# Nanobody designs against an actinomycete sterol-binding protein

The target is a sterol-binding protein from Actinomycetes.

Target sequence: MADVEDVRAALDQVVATLDDVDDATRARIPDIAVAALVRDHSLAVAADLRGGRLTDVRDVDLVAFRAARLRLTMDSDVLLDLVEGRLSFGRAWARGRVKVDAHLRDLFLLRSFL

Starting nanobody, numbered sequentially rather than by an antibody scheme: QVQLVESGGGSVQAGGSLRLSCAASGYTGGIHLMGWFRQAPGKEREGVAALLVQTRTTYYADSVKGRFTVSLDNAKNTVYLQMNSLKPEDTALYYCAAIVLPGYTGGRDVASDYWGQGTQVTVSA

Structure prediction before any mutation:
Amino acid sequence: MADVEDVRAALDQVVATLDDVDDATRARIPDIAVAALVRDHSLAVAADLRGGRLTDVRDVDLVAFRAARLRLTMDSDVLLDLVEGRLSFGRAWARGRVKVDAHLRDLFLLRSFL
Amino acid sequence: QVQLVESGGGSVQAGGSLRLSCAASGYTGGIHLMGWFRQAPGKEREGVAALLVQTRTTYYADSVKGRFTVSLDNAKNTVYLQMNSLKPEDTALYYCAAIVLPGYTGGRDVASDYWGQGTQVTVSA
């Protein structure tokens, strides 16, 4: 279980990583509102993915998290593994280490991150 | 090359049942997600049901919940759509779709989606 400072740094790194993608990759990234729950910290964060960048990143309560159309749930060690490149998002989702709750249309849009 | 081959479409009266099949072949990576979309004339293609291959987690459109069941025969890499209590509004061309992973661990690998040719389902009143 990572401490909260490591979790916050990892979330910041996700934002930074998306800011650095090349134009071709950015063009494939869908526009979508997303929320994430780091389950072992009860920490929920929402953002808007727009033009391949995460904007309006904010803490949300669990009611707001459950209302989001795209919801990702993971433990803190999974988040760190993803950010540090030890685990791909596709593998994490496929193996149930990240729970993905989404409308069917949005599920296939997520191929851009696999 | 990945190929998705659908079968099982046809015509039925309202209240009837059909079972669609989609067999996948020609892939070198793992199949991540398999599912069904449909498109009625003059309408946008919409998702119907999908299944995450490794965990068997299922996803359904609200309009088909309780009536349709998606399932997988992993030995044959075949996904099924059991459609019960069919209604005229279920009339559409049904497409099988799959997301295939490249087969290696790595954050840079890009999954690809593949689509079948579609199979017609017609439900008469």
């Amino acid at each position: 279980m990572a401490d909260v400072e490591d979790v916050r740094a990892a979330l910041d790194q996700v934002v930074a990583t998306l800011d650095d993608v090349d134009d071709a990759t950015r063009a494939r990234i869908p526009d979508i509102a997303v929320a994430a729950l780091v389950r072992d910290h009860s920490l929920a964060v929402a953002a808007d993915l727009r033009g391949g960048r995460l904007t309006d990143v904010r803490d949300v309560d669990l009611v707001a998290f459950r209302a989001a159309r795209l919801r990702l749930t993971m433990d803190s060690d999974v988040l760190l593994d993803l950010v540090e490149g030890r685990l791909s998002f596709g593998r994490a989702w496929a193996r149930g280490r990240v729970k993905v709750d989404a409308h069917l249309r949005d599920l296939f849009l997520l191929r851009s991150f696999l | 090359q990945v190929q998705l081959v659908e079968s099982g479409g046809g015509s039925v009266q309202a209240g009837g049942s059909l079972r669609l099949s989609c067999a996948a072949s020609g892939y070198t990576g793992g199949i991540h997600l398999m599912g069904w979309f449909r498109q009625a004339p003059g309408k946008e293609r919409e998702g119907v049901a999908a299944l995450l291959v490794q965990t068997r987690t299922t996803y359904y459109a609200d309009s088909v919940k309780g009536r349709f069941t998606v399932s997988l025969d992993n030995a044959k890499n075949t996904v099924y759509l059991q459609m019960n209590s069919l209604k005229p509004e279920d009339t559409a061309l049904y497409y099988c779709a799959a997301i295939v992973l490249p087969g290696y661990t790595g954050g840079r690998d890009v999954a690809s989606d593949y689509w079948g040719q579609g199979t017609q389902v017609t439900v008469s009143a």

Every structure and binding effect described here is a computational prediction, not a measurement.

## The CDR2 and CDR3 loops

L52D/A97F is predicted to reduce affinity sharply compared with the working design, which at this point is the starting nanobody. Binder L52 in CDR2 rests against target W93 and A94, and binder A97 in CDR3 against target F108. The variant cannot be placed reliably on the target. A charge at one hydrophobic contact or a bulky ring at the other could be responsible, but the effects cannot be separated.

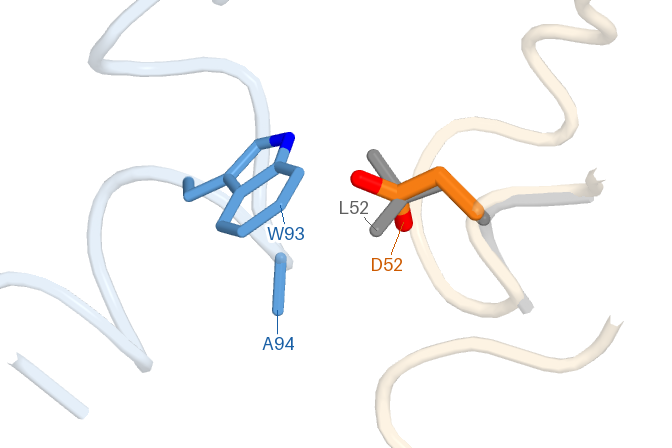
L52D laid onto the earlier design's pose beside target W93 and A94, with the old side chain gray, the new one orange and target residues blue. Dashes in these pictures mark polar contacts in a single prediction; the text follows the consensus of the predictions, so the two can differ.

Consider L52Y. Relative to the working design, predicted affinity is greatly lowered. The leucine's contacts with target W93 and A94 give way to an uncertain binding geometry. Tyrosine offers plenty of nonpolar surface, but its rigid ring may need more room than this spot allows.

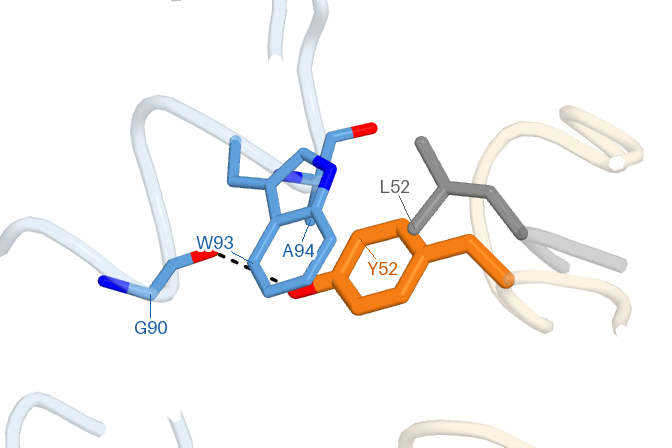
L52Y with target G90, W93 and A94.

Y59V yields a looser binder in the model. Binder Y59 in CDR2 lies against target L104 and L107 and hydrogen-bonds to the backbone of target V100. Valine keeps both leucine contacts but has no hydroxyl, so the lost bond is a likely part of the cost.

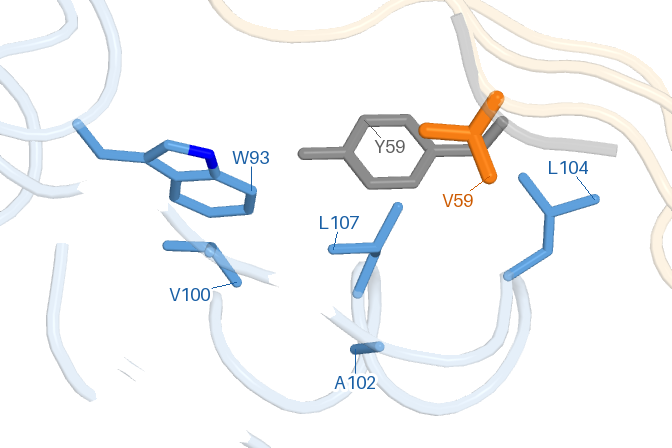
Y59V with target W93, V100, L104 and L107.

For G103R, the predicted effect on binding is neutral. Binder G103 in CDR3 only grazes target R91, and the arginine finds no lasting partner. The position seems too peripheral for the added bulk and charge to matter, and the glycine stays.

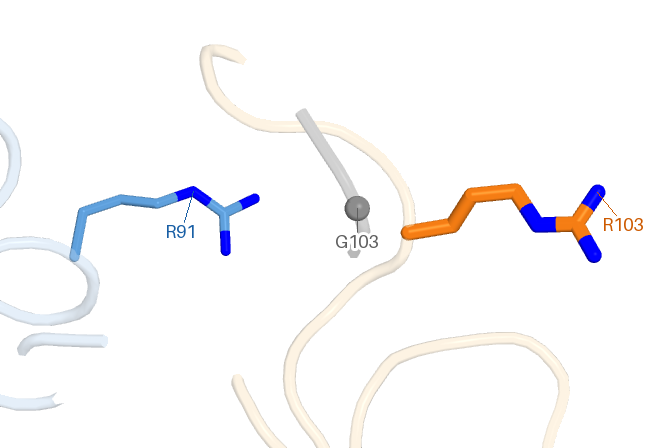
G103R near target R91.

In silico, the Y59G variant's affinity declines steeply relative to the working design. Glycine removes both the hydroxyl that reaches the target V100 backbone and the ring that meets target L104 and L107, and no dependable complex emerges. Valine's milder penalty suggests that the nonpolar contact has value of its own, though glycine may also loosen the binder's backbone.

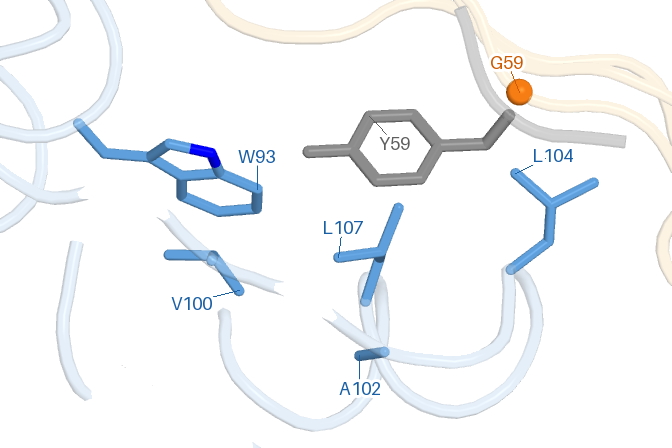
Y59G with target W93, V100, L104 and L107.

## Around target W93, R111 and L114

With L52E/I99H, the complex is expected to form less readily. Binder E52 still touches target W93 and gains a hydrogen bond to it, but leaves A94. In CDR3, binder I99 spans target F108 and R111, whereas histidine keeps only R111. Binder L33 and A97 also lose F108, and binder L101 moves from target L114 to A94. The new bond apparently does not repay the lost hydrophobic contact, though neither edit can be blamed alone.

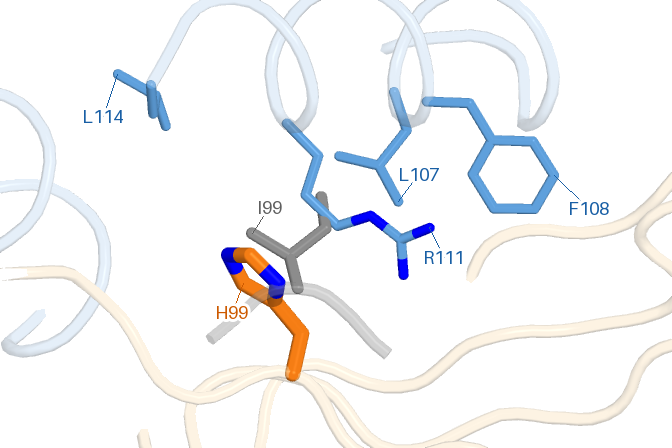
I99H with target L107, F108, R111 and L114.

L52V/L101D is predicted to preserve the working design's affinity. Binder V52 holds target W93 while giving up A94. In CDR3, binder L101 touches target L114, but aspartate has no consistent contact. Unless the edits offset each other, a smaller aliphatic residue suffices at 52 and the L101 contact is dispensable. Neither edit is carried forward.

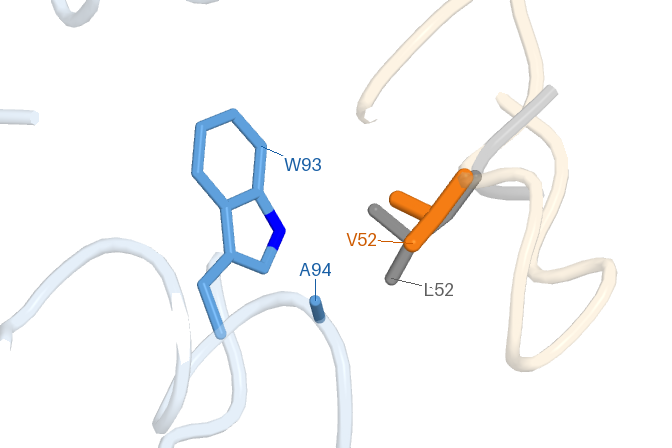
L52V with target W93 and A94.

Consider L52F. Modelled affinity falls far below that of the working design. Where leucine meets target W93 and A94, phenylalanine leaves the nanobody without a credible placement. It fares like tyrosine despite lacking the hydroxyl, which points to the ring as the problem.

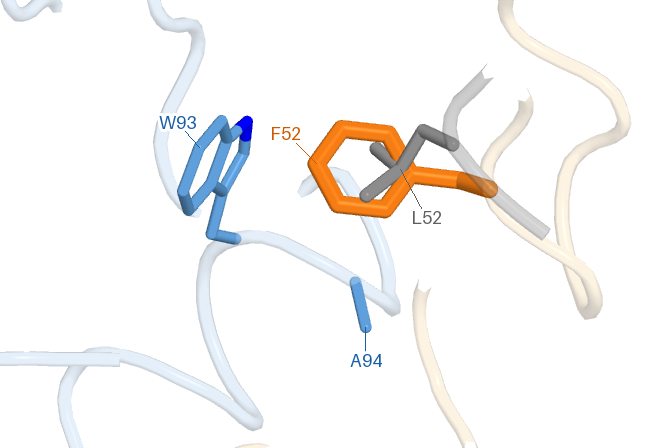
L52F with target W93 and A94.

L52W yields a much looser predicted binder. Again no trustworthy complex replaces the one in which leucine touches target W93 and A94. With all three aromatic edits faring alike, the simplest reading is that this space suits a compact aliphatic side chain.

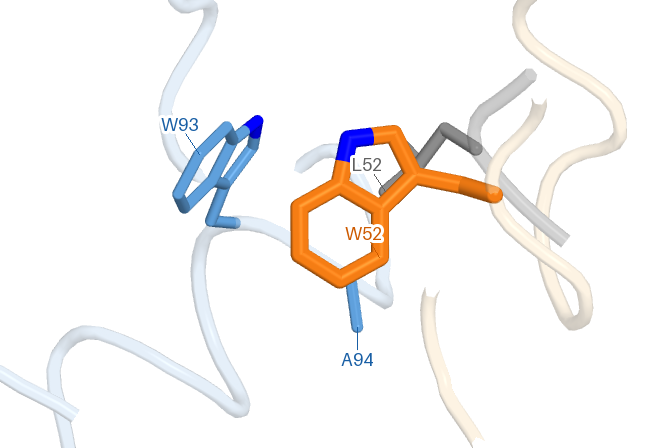
L52W with target W93 and A94.

For I99D, the computed call is unfavorable. Aspartate might seem a natural partner for target R111, yet it only brushes that residue and loses the isoleucine's contact with target F108. The nanobody shifts, separating binder A97 from F108 and binder L101 and A111 from target L114. Position 99 appears to need nonpolar surface more than a complementary charge.

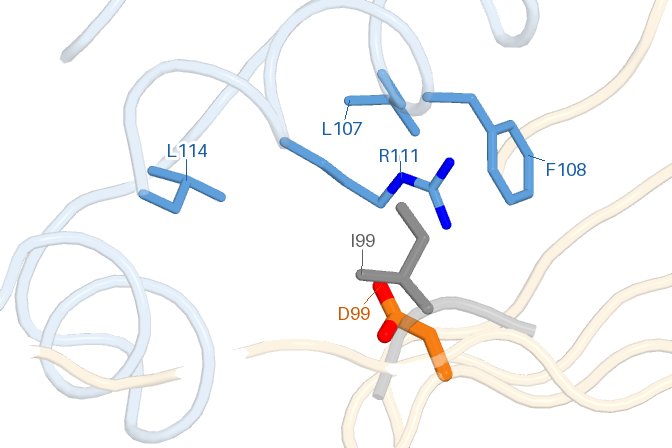
I99D with target L107, F108, R111 and L114.

## Target F108 and the CDR2 contacts

In silico, the D113L variant's affinity improves over the working design. Binder D113 in CDR3 forms a salt bridge with target R111. Leucine gives that up, but stays against R111 and also reaches target F108. Binder A50 gains F108 too, while binder Y59 loses target L104. Covering the aromatic ring is plausibly worth more than a salt bridge, which must compete with water. D113L joins the working design.

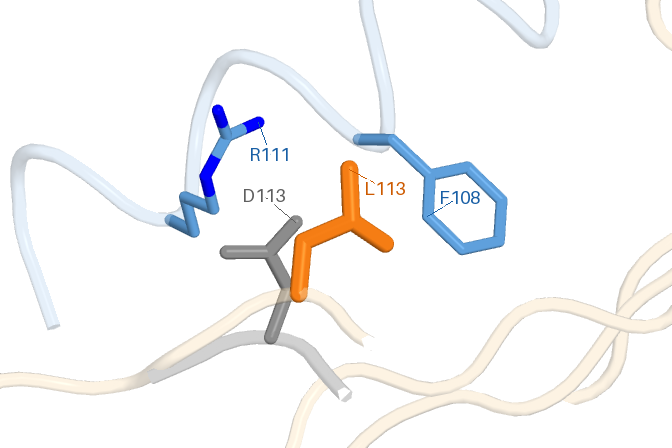
D113L with target F108 and R111.

With Y59K, the complex is predicted to form less readily. In the working design, binder Y59 hydrogen-bonds to target W93 and the target V100 backbone, and touches target L107. Lysine instead bonds to the backbone of target A102 and lies along target A102, H103 and L104. These new partners seem a poor exchange for tyrosine's particular combination of ring and hydroxyl.

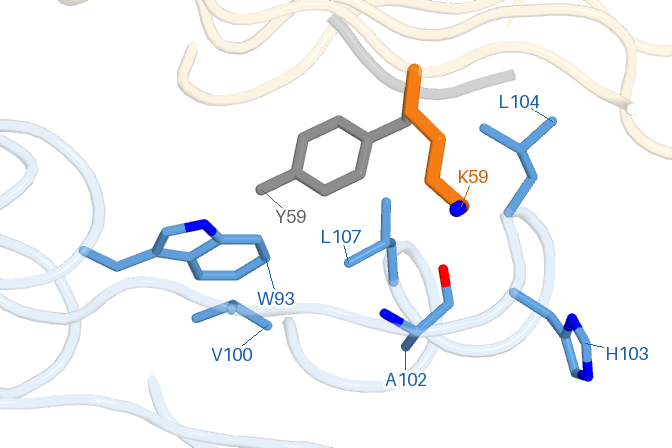
Y59K with target W93, V100, A102, H103, L104 and L107.

T55S is predicted to enhance affinity over the working design. Binder T55 in CDR2 leans on target R95, whereas serine hydrogen-bonds to the backbone of target A94. Binder L52 loses its own A94 contact. Dropping threonine's methyl group may let the hydroxyl settle into a better bonding position. T55S is carried forward.

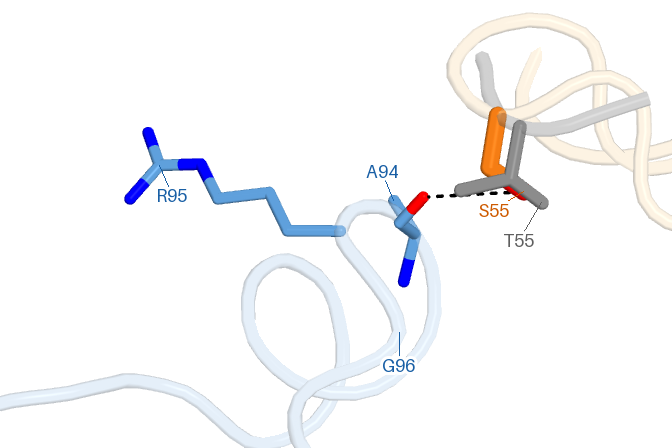
T55S with target A94, R95 and G96.

Consider G35A/T57I. Relative to the working design, predicted affinity is raised. Binder G35 in CDR1 scarcely reaches target F108, and alanine's methyl makes a proper contact. In CDR2, binder T57 has no regular partner, and isoleucine just skims target G96. Binder L33 moves from F108 to target W93, and binder A50 leaves F108. Binder F37 gains target L104, and binder S55 gains target R95. Filling a small gap beside F108 is an attractive explanation, but the gain belongs to the pair, and both edits are kept.

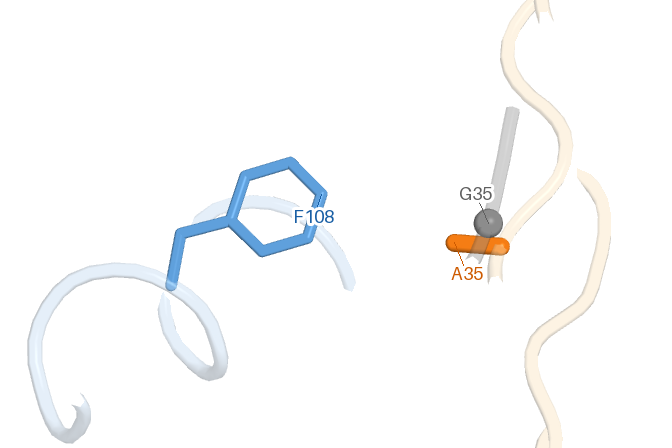
G35A with target F108.

## CDR1 and the target's W93–R95 and F108 surfaces

S55W/I99Y yields a far looser binder in the model. Binder S55 by now touches target R95 and bonds to the target A94 backbone through both its side chain and its own backbone. Binder I99 sits against target F108 and R111. With large rings at both positions, the binding geometry becomes uncertain. Crowding at either could account for it.

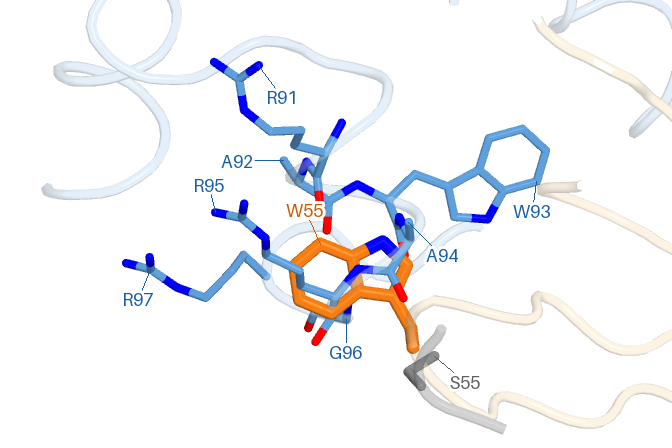
S55W laid onto the earlier design's pose, with target W93, A94, R95 and G96.

For H32L/I57T, the computed call is strongly unfavorable. In CDR1, binder L32 touches the same target residues as the histidine: W93, A94 and L114. Restoring threonine at 57 removes only a faint contact with target G96. Elsewhere, binder F37 loses target L104 and R105, and binder S55 loses its backbone-to-backbone bond with A94. Binder L33 gains target F108, and binder L101 gains target G90. The local contacts do not explain so large a drop, and neither edit is isolated.

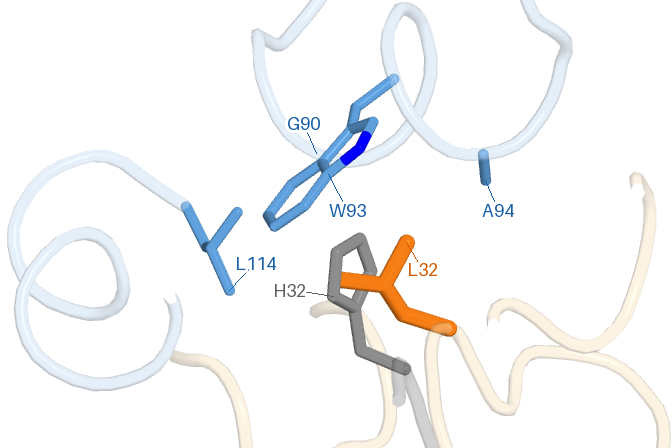
H32L with target G90, W93, A94 and L114.

In silico, the S55K variant's affinity declines relative to the working design. Lysine keeps the contact with target R95 but loses both hydrogen bonds to target A94. Binder L33 slips from target W93 to F108, while binder H32 gains target G90 and binder Y59 gains contact with target V100. The missing bonds probably matter, and a positive charge beside R95 may add to the cost.

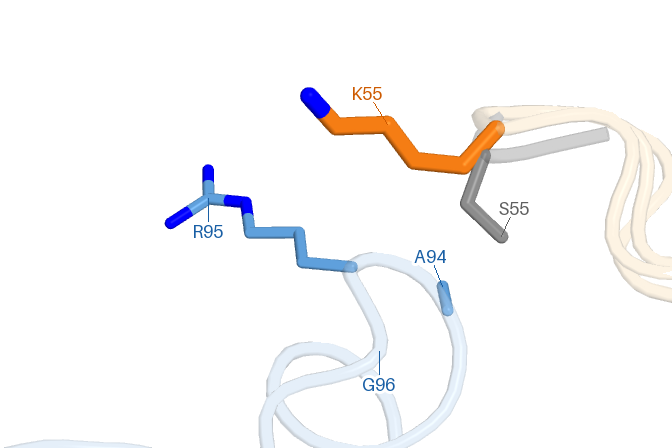
S55K with target A94, R95 and G96.

With L33R, the complex is expected to form much less readily. Binder L33 in CDR1 rests on target W93, and the arginine variant has no reliable placement. Leucine at this position meets either W93 or F108 depending on the design, so a long, charged side chain probably intrudes on a hydrophobic part of the interface.

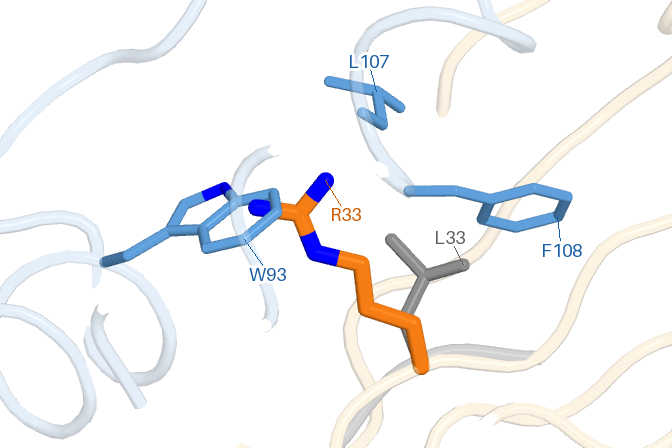
L33R laid onto the earlier design's pose, with target W93, L107 and F108.

A97M is predicted to reduce affinity compared with the working design. Binder A97 sits against target F108, yet the larger methionine makes only glancing contact. Binder A35 also loses F108, and binder F37 loses target L104 and R105. The extra length seems to push the surfaces apart, a reading consistent with the earlier design containing A97F.

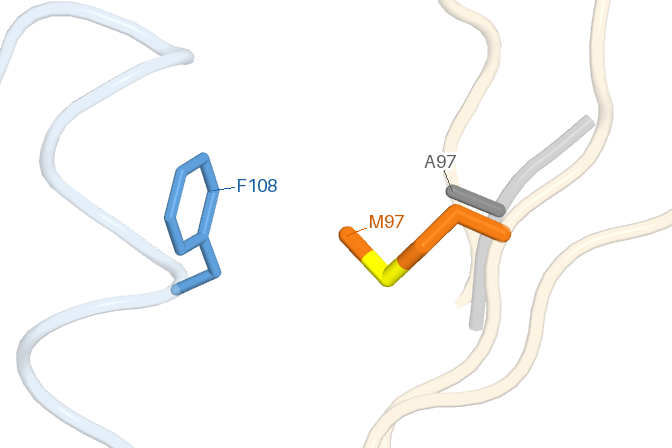
A97M with target F108.

## The whole interface

The best design overall carries G35A/T55S/T57I/D113L. It is predicted to bind far better than the starting nanobody, and its interface is modelled with confidence.

Final sequence: QVQLVESGGGSVQAGGSLRLSCAASGYTGGIHLMAWFRQAPGKEREGVAALLVQSRITYYADSVKGRFTVSLDNAKNTVYLQMNSLKPEDTALYYCAAIVLPGYTGGRDVASLYWGQGTQVTVSA

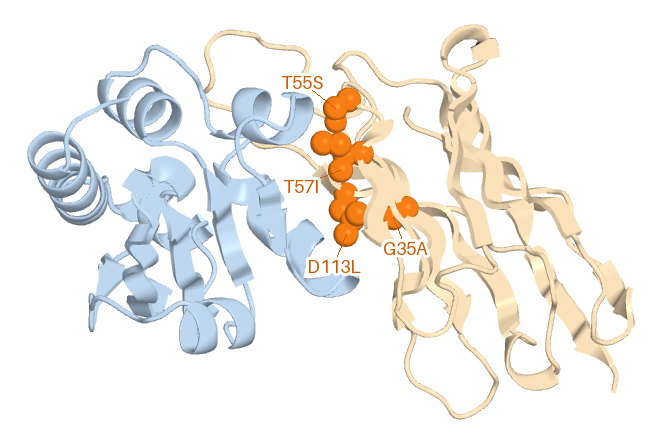
The final complex, with the target pale blue, the binder pale orange and side chains that differ from the start as orange spheres.

The predictions favor a close, nonpolar fit around target F108, supplied by binder A35, F37, A97, I99, L113 and W115. Alanine suits the tight spaces at 35 and 97. Aliphatic side chains suit 99 and 113, where they touch both F108 and target R111. Binder F37 extends this surface to target L104 and R105.

Around target W93 and A94, the predictions favor leucine at binder 33 and a compact aliphatic residue at 52. Binder H32 and I57 are best kept, since changing them together is costly. Two polar contacts also appear to matter: a small serine at 55 bonds to the target A94 backbone, and tyrosine at 59 bonds to target W93 and the V100 backbone while covering target L104 and L107. Binder 103, and probably 101, are more forgiving.

The predictions argue against aromatic rings at binder 52, extra bulk at 97, long positive side chains at 33 or 55, and replacing Y59. They also argue against acidic residues at 99 or 113 as partners for target R111, since both positions do better with a hydrophobic side chain that reaches F108.